The target is a toxin with this sequence: MVVNGWTLFAHPLLLDQLGRATAAVEKAKAADPEGYRGTAQAKLLAMLVTLIFETIPADPTRPDYRQGGTLGSARKHWFRAKFGNGRFRLFFRYDSRSKVIIFAWVNDQSTLRTYGAKTDAYRVFKGMLDAGNPPDDWQTLLAAASDRAATERLDQAKPLDHPPSGAE

The starting binder is a nanobody (VHH) of 114 residues: DVQLQESGGGLVQAGGSLRLSCAASGSNVKNIVVGWWRQAPGKEREFVARIINDYVIRLADSVKGRFTISIDSAENTLALQMNRLKPEDTAVYYCFAKTDYDYWGQGTQVTVSS

The two are predicted to dock like this:
Amino acid sequence: MVVNGWTLFAHPLLLDQLGRATAAVEKAKAADPEGYRGTAQAKLLAMLVTLIFETIPADPTRPDYRQGGTLGSARKHWFRAKFGNGRFRLFFRYDSRSKVIIFAWVNDQSTLRTYGAKTDAYRVFKGMLDAGNPPDDWQTLLAAASDRAATERLDQAKPLDHPPSGAE
Amino acid sequence: DVQLQESGGGLVQAGGSLRLSCAASGSNVKNIVVGWWRQAPGKEREFVARIINDYVIRLADSVKGRFTISIDSAENTLALQMNRLKPEDTAVYYCFAKTDYDYWGQGTQVTVSS
């Protein structure tokens, strides 16, 4: 998947979260086709999808994505985008030389159900990195995210009203 | 630590072909970002091509349809097949690899005469 010249990948952790969030919205749509777009889960999924496929690829180098030393001084290579009135953080890495973005995790890992835990998001993600999942090193992270199955799962998460930007 | 050694540069007439090779040690080229950059005299180094996980390819617009990038996993090498070469392709070509760090080869000269 290429958007604005950036090749997009997602770690299986985030792909699982997207899959669960999508399934929850599809269930809500089946129950109320006319009203489901107003649900919290539908609004949050729409925000997350917009970040992944539009906002972050427009410029992942924006200074407002820097988390500084909050994950520890050795982890300034991790960035995050805040959304949902500052309740949620989408964590990612990028490399400008290769034009690659890897999306890793959002602080509601089981279906975006934990609201208001923004301080806990950094503590949780730091603990996940300490445990090695997602891996902190670029090579291991990229290997997991660039697998053909992972790439296909990310392509399927893009809304149909967004044309593929990098068919090459 | 990754070490990169380019080969295959030389002099060729416009319309001709060359194949560049980059031998890597210290990491498996299939598991990292590998690619080619070039620098013409008086210009900044510019992107040519890169490949990720043996199939995720990006090419500069100026070389699309003429250049092909590939990996030989058995030899742990990266290749750039350059066809229909133009005088504008004249440059030093650098092999590049990214792990947690960026690695560069020493470069190989490609000269395309008109």
């Amino acid at each position: 998947m290429v958007v604005n010249g950036w090749t997009l990948f997602a770690h299986p952790l985030l792909l699982d979260q997207l899959g669960r969030a999508t399934a929850a919205v599809e269930k809500a749509k089946a129950a109320d086709p006319e009203g489901y777009r107003g649900t919290a889960q539908a609004k949050l999924l729409a925000m997350l999808v917009t970040l992944i496929f539009e906002t972050i690829p427009a410029d992942p180098t924006r200074p407002d994505y820097r988390q500084g030393g909050t994950l520890g001084s050795a982890r300034k290579h991790w960035f995050r985008a805040k959304f949902g009135n500052g309740r949620f953080r989408l964590f990612f890495r990028y490399d400008s030389r290769s034009k690659v973005i890897i999306f890793a995790w959002v602080n509601d890992q089981s279906t975006l159900r934990t609201y208001g835990a923004k301080t806990d998001a950094y503590r949780v993600f730091k603990g996940m990195l300490d445990a090695g999942n997602p891996p902190d090193d670029w090579q291991t992270l990229l290997a997991a995210a660039s697998d053909r199955a992972a790439t296909e799962r990310l392509d399927q998460a893009k809304p149909l009203d967004h044309p593929p930007s990098g068919a090459e | 630590d990754v070490q990169l050694q380019e080969s295959g540069g030389g002099l060729v007439q416009a319309g001709g072909s060359l194949r560049l090779s980059c031998a890597a040690s210290g990491s498996n080229v299939k598991n990292i970002v590998v690619g080619w950059w070039r620098q013409a005299p008086g210009k900044e180094r510019e992107f040519v091509a890169r490949i990720i996980n043996d199939y995720v390819i990006r090419l500069a617009d100026s070389v699309k349809g003429r250049f092909t990038i590939s990996i030989d996993s058995a030899e742990n090498t990266l290749a750039l097949q350059m066809n229909r070469l133009k005088p504008e392709d004249t440059a030093v070509y650098y092999c590049f690899a990214k792990t947690d760090y960026d690695y560069w080869g020493q470069g190989t000269q490609v000269t395309v005469s008109s």

The site on the toxin combines strand residues, including Thr7, Phe9, Arg93 and Asp95, with a loop bearing Arg97 and Ser98 and a largely helical stretch from Trp138 to Thr151. The nanobody meets it with all three CDR loops and part of its framework. Numbering is sequential along each chain and follows no antibody scheme.

All structures here are predicted, and every outcome is computed from them rather than measured. Each step makes one change to the working design, the best sequence found up to that point.

The first step is Asn53Arg, in CDR2, where the asparagine rests against the toxin's Ser146 and hydrogen bonds to both its backbone and its side chain. The modelled interaction gets much weaker. Arginine still touches Ser146 but makes neither bond, probably because its polar groups lie too far out for so close a partner.

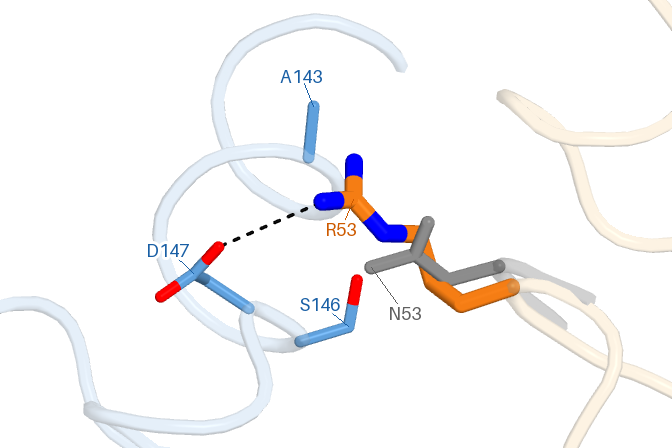
Asn53Arg beside toxin Ala143, Ser146 and Asp147, with the old side chain in gray, the new in orange and target residues in blue. Here and below, any dashes link polar atoms that lie close in one sampled model; the discussion ignores those that don't recur across predictions.

Ile52Val shortens the neighboring CDR2 residue, which lies against toxin Phe9 and Leu142. The variant scores far below the working design. Valine reaches both partners, and binder Arg58 gains a hydrogen bond to the backbone of toxin Gly5, so the loss may reflect looser filling of this hydrophobic patch.

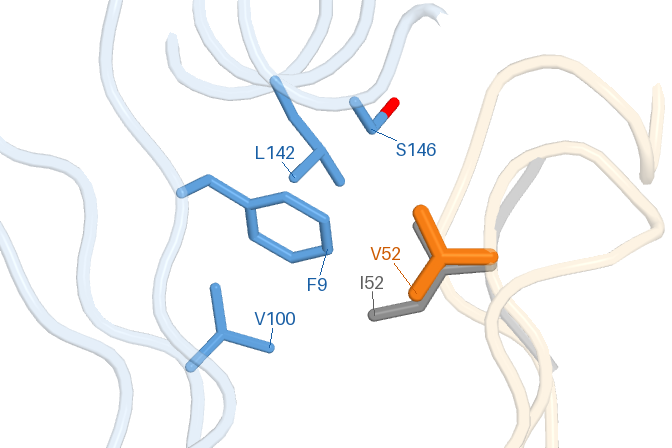
Ile52Val with toxin Phe9, Val100, Leu142 and Ser146.

Ile52Ala leaves a methyl group where isoleucine meets the same two toxin residues. The predicted interaction weakens sharply, and the nanobody can no longer be placed with confidence. Together with the valine result, this suggests that the patch needs the full bulk of isoleucine.

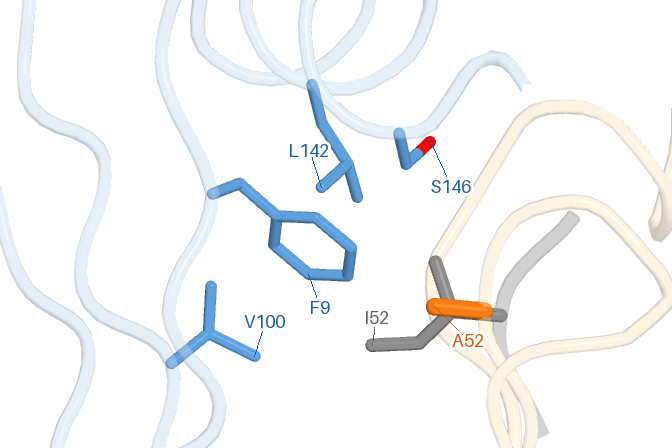
Ile52Ala with toxin Phe9, Val100, Leu142 and Ser146.

Val56Ile adds a carbon to another CDR2 side chain that touches toxin Phe9. It scores below the working design. Isoleucine keeps that contact, and binder Arg58 again bonds to the backbone of toxin Gly5. The contacts do not explain the decline, though the larger group may fit less comfortably.

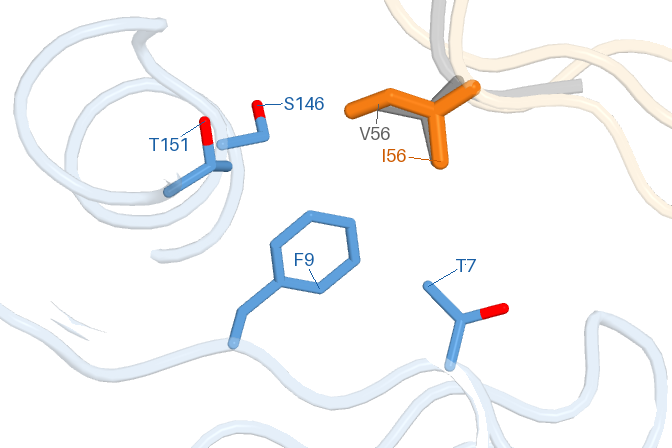
Val56Ile near toxin Thr7, Phe9, Ser146 and Thr151.

Arg58Gln removes the positive charge from a CDR2 residue lying alongside toxin Lys99. The modelled interaction becomes far weaker, with no reliable binding geometry. Whatever is gained by separating two positive charges, the long arginine side chain appears to be worth more.

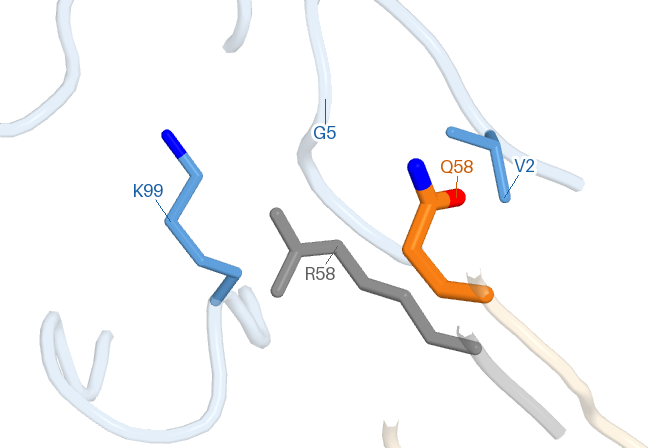
Arg58Gln near toxin Val2, Gly5 and Lys99.

In CDR3, Asp100Ser replaces an aspartate that touches toxin Asp137 and hydrogen bonds to the backbone of Trp138. This change scores below the working design. Serine bonds to Asp137 instead, and among other shifts, binder Ser27 and Asn53 lose hydrogen bonds to toxin Gln139 and Ser146 respectively. A carboxylate suits the exposed backbone amides at the start of a helix, which may be why aspartate does better here.

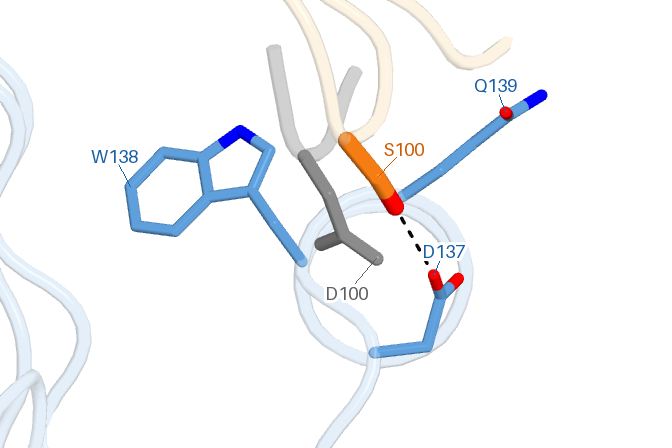
Asp100Ser with toxin Asp137, Trp138 and Gln139.

Val33Asp puts a charge into CDR1, where valine sits against toxin Ser98. The computed interaction is much weaker, and the arrangement of the complex becomes uncertain. With toxin Trp138, Leu142 and Asp95 nearby, the carboxylate probably gives up water only to find nonpolar or like-charged neighbors.

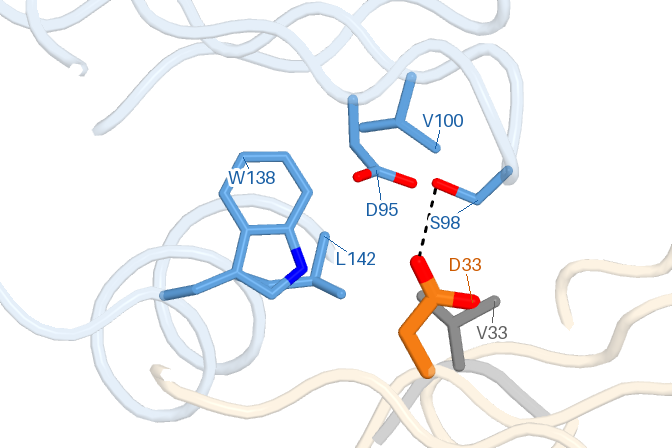
Val33Asp among toxin Asp95, Ser98, Val100, Trp138 and Leu142.

Asn53Trp exchanges the amide that bonds to toxin Ser146 for a large aromatic ring. The result falls far below the working design and yields no dependable model of the complex. As with arginine, a big side chain seems unable to reproduce the short-range hydrogen bonding of asparagine.

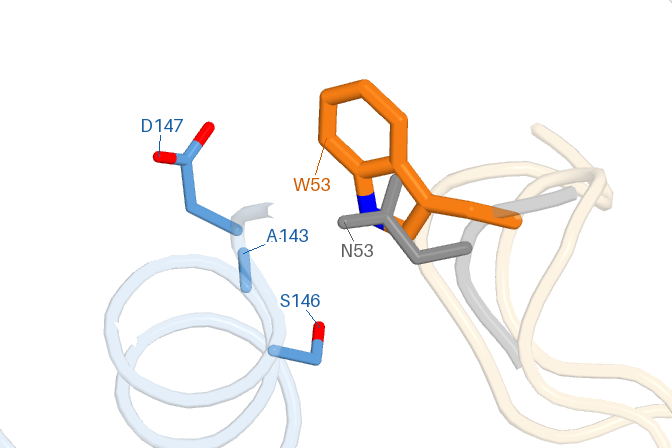
Asn53Trp laid onto the earlier design's pose, beside toxin Ala143, Ser146 and Asp147.

Asp102Gln lengthens and neutralizes a CDR3 residue that forms a salt bridge with toxin Arg97. The modelled interaction weakens greatly. Glutamine still lies against the arginine and hydrogen bonds to it. The cost could come from the missing charge or the added length, and this step cannot separate them.

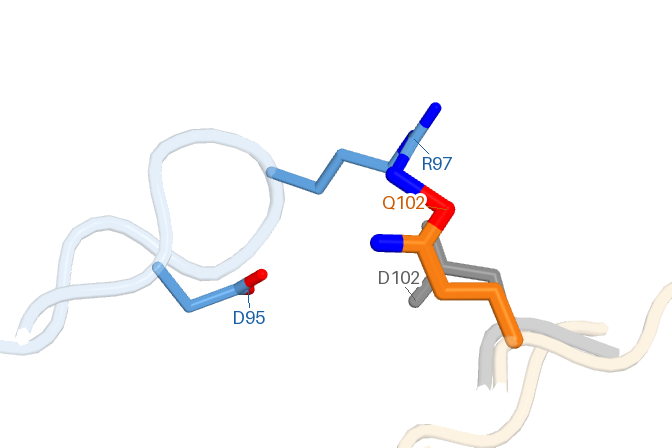
Asp102Gln with toxin Asp95 and Arg97.

Tyr55Asp alters a CDR2 residue that lies along toxin Arg148 and hydrogen bonds to Thr151 and the backbone of Ser146. The variant scores far below the working design. Aspartate forms a salt bridge with Arg148 but loses the packing and both hydrogen bonds, while like charges draw together elsewhere. An ion pair apparently cannot make up for the lost reach.

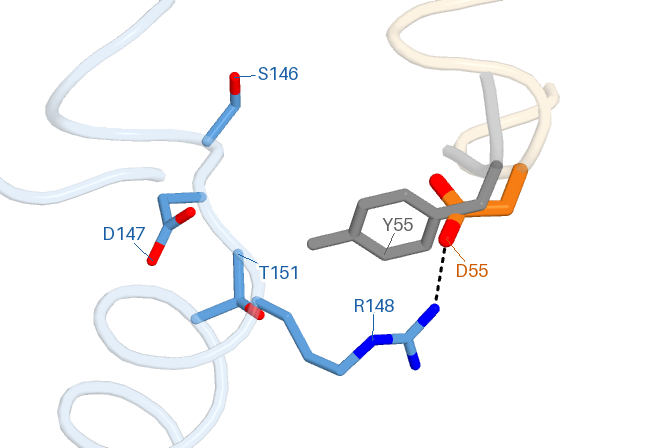
Tyr55Asp with toxin Ser146, Asp147, Arg148 and Thr151.

Tyr55Met offers the tyrosine's same partners a flexible, nonpolar chain. Predicted binding is much weaker, and no trustworthy placement emerges. Methionine has length but no side-chain hydrogen bond donor, which suggests that this position needs both.

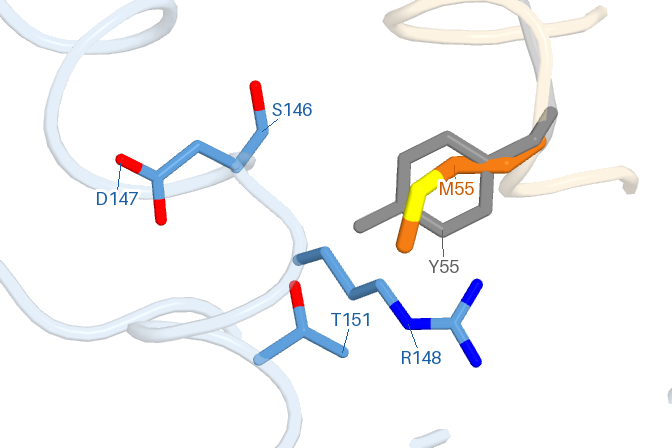
Tyr55Met with toxin Ser146, Asp147, Arg148 and Thr151.

Phe96Gly removes a CDR3 ring that, along with binder Trp37 and Trp104, presses on toxin Arg97. The modelled interaction gets far weaker, leaving the binding mode unresolved. Aromatic faces pair well with the flat, charged end of arginine, so glycine probably strips away useful packing and may also loosen the loop.

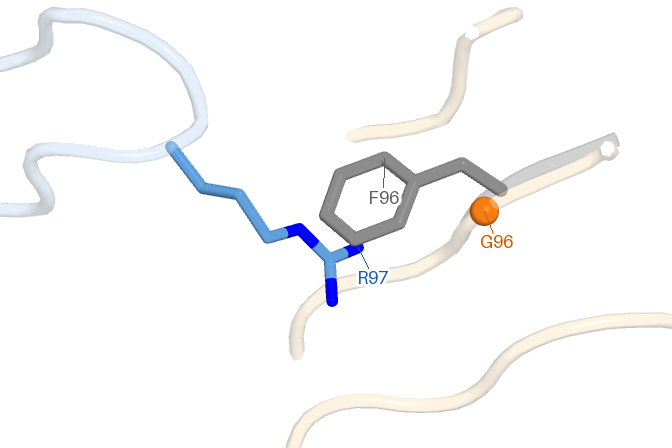
Phe96Gly beside toxin Arg97.

Asn31Phe places a ring at a CDR1 position that only grazes toxin Gln139. The modelled interaction gets stronger, and the variant becomes the working design. Phenylalanine itself makes just as little contact, but the backbones of binder Lys30 and Ile32 now hydrogen bond to Gln139, and Ile32 reaches toxin Leu142. In exchange, binder Ser27 loses its bond to Gln139, and binder Val33 and Asp100 ease away from toxin Ser98 and Asp137. The benefit is probably indirect, arising from a reseated loop.

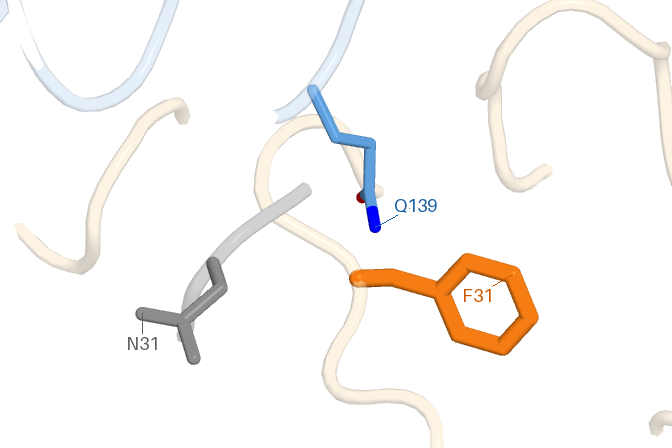
Asn31Phe beside toxin Gln139, with the old binder laid onto the new pose.

Val33Pro changes a valine that now only brushes toxin Ser98, Trp138, Gln139 and Leu142. It scores far below the working design. Proline sits more closely against Ser98, Trp138 and Leu142, but the new contacts of binder Lys30 and Ile32 vanish and the Ser27 bond returns. Its ring likely constrains the backbone in a way that undoes the favorable seating of CDR1.

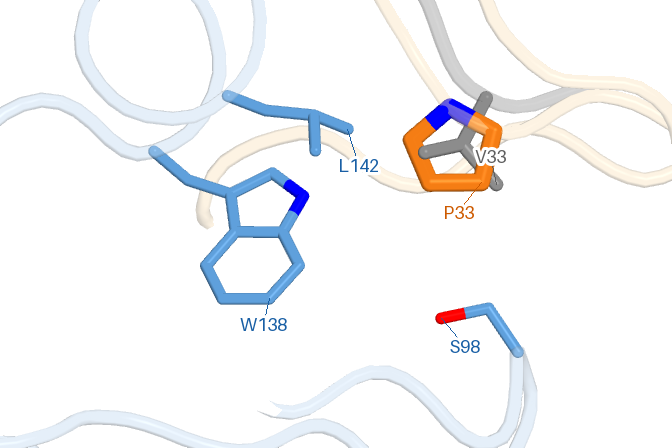
Val33Pro with toxin Ser98, Trp138 and Leu142.

Asp102Ser puts a small neutral residue in place of the aspartate paired with toxin Arg97. The variant scores about level with the working design and is not carried forward. Serine hardly reaches the arginine, so the salt bridge seems dispensable, at least with Phe31 in the binder. The earlier glutamine result may owe more to size than to charge, although it arose in a different background.

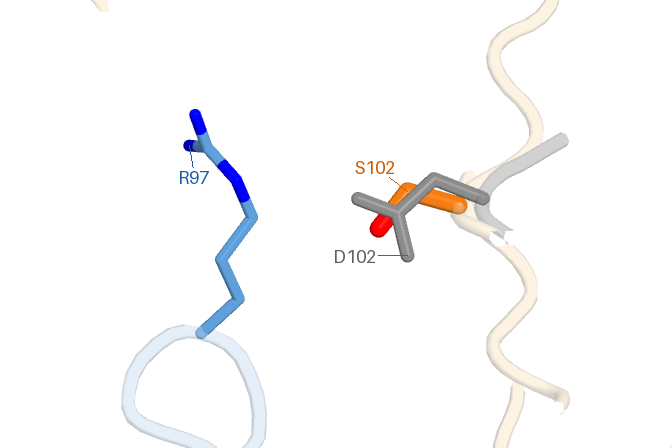
Asp102Ser beside toxin Arg97.

Asp100Tyr replaces an aspartate that now forms a salt bridge with toxin Arg93, sits near Asp137 and still bonds to the backbone of Trp138. The computed interaction is far weaker, with no convincing fit between the proteins. As with serine, a hydroxyl seems a poor substitute for the carboxylate, and the ring may also crowd the site.

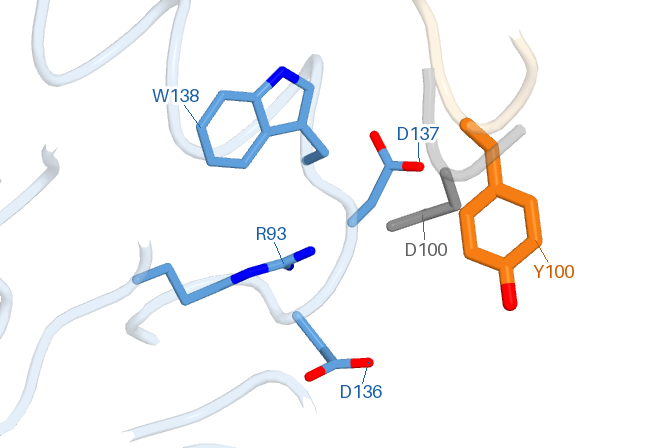
Asp100Tyr among toxin Arg93, Asp136, Asp137 and Trp138.

Tyr55Arg brings a positive charge to the position that contacts toxin Ser146, Arg148 and Thr151. It scores above the working design and is kept alongside Asn31Phe. Arginine preserves the tyrosine's hydrogen bonds and packing and adds a bond to the backbone of toxin Asp147. Reach and hydrogen bond donation, which neither aspartate nor methionine combines, appear to outweigh the like charge of Arg148.

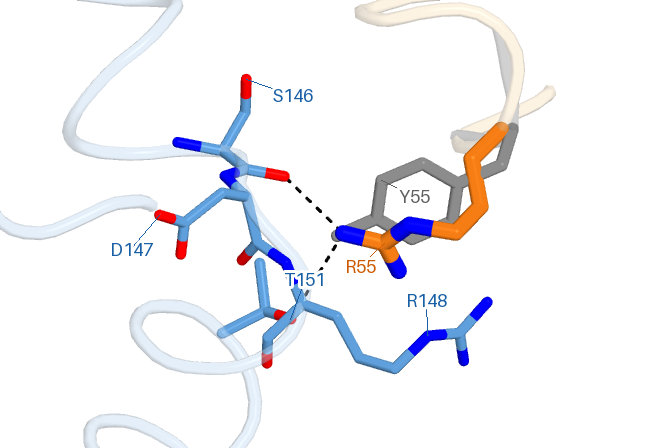
Tyr55Arg with toxin Ser146, Asp147, Arg148 and Thr151.

Phe96Trp enlarges the ring that rests on toxin Arg97. The modelled interaction grows stronger, and the change joins the working design. Tryptophan covers both Arg97 and Ser98, and binder Asp102 settles against Arg97, while binder Lys98 and Thr99 lose packing with toxin Trp138 and Gln139. Set beside the glycine result, this suggests that the toxin's loop rewards a broad aromatic surface.

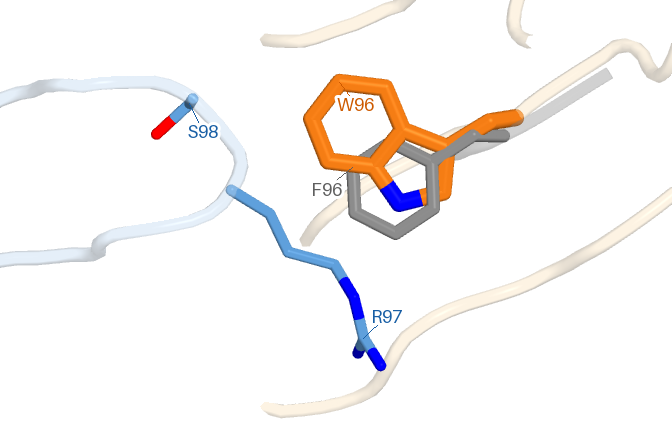
Phe96Trp with toxin Arg97 and Ser98.

The best design overall carries Asn31Phe, Tyr55Arg and Phe96Trp. It scores far above the starting nanobody, and its interface is predicted with confidence. Its sequence is: DVQLQESGGGLVQAGGSLRLSCAASGSNVKFIVVGWWRQAPGKEREFVARIINDRVIRLADSVKGRFTISIDSAENTLALQMNRLKPEDTAVYYCWAKTDYDYWGQGTQVTVSS

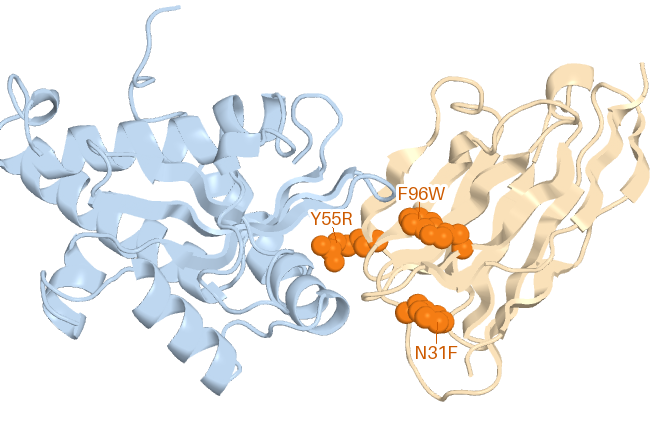
The final complex, with the toxin in pale blue, the nanobody in pale orange and the side chains changed from the start as orange spheres.

Against this toxin, the predictions favor a closely fitted CDR2. Binder Ile52 and Val56 supply hydrophobic groups of suitable size for toxin Phe9, and the small amide of binder Asn53 bonds to toxin Ser146. Position 55 does best with a long hydrogen bond donor, and arginine is preferred to glutamine at 58. Binder Arg50, never varied, bonds to toxin Thr7 and Ser98.

In CDR3, the models favor a large aromatic at 96 over toxin Arg97 and Ser98, and aspartate at 100 for toxin Arg93 and the Trp138 backbone. Position 102 accepts aspartate or serine. In CDR1, they favor phenylalanine at 31 and valine at 33, with the loop's backbone bonded to toxin Gln139.

The predictions argue against trimming binder positions 52 or 96, enlarging 53 or 56, removing the donor at 55 or the carboxylate at 100, and placing glutamine at 102 or aspartate or proline at 33. Charge pairing alone is a poor guide to this modelled interface, where fit and hydrogen bonds to the backbone appear to count for more.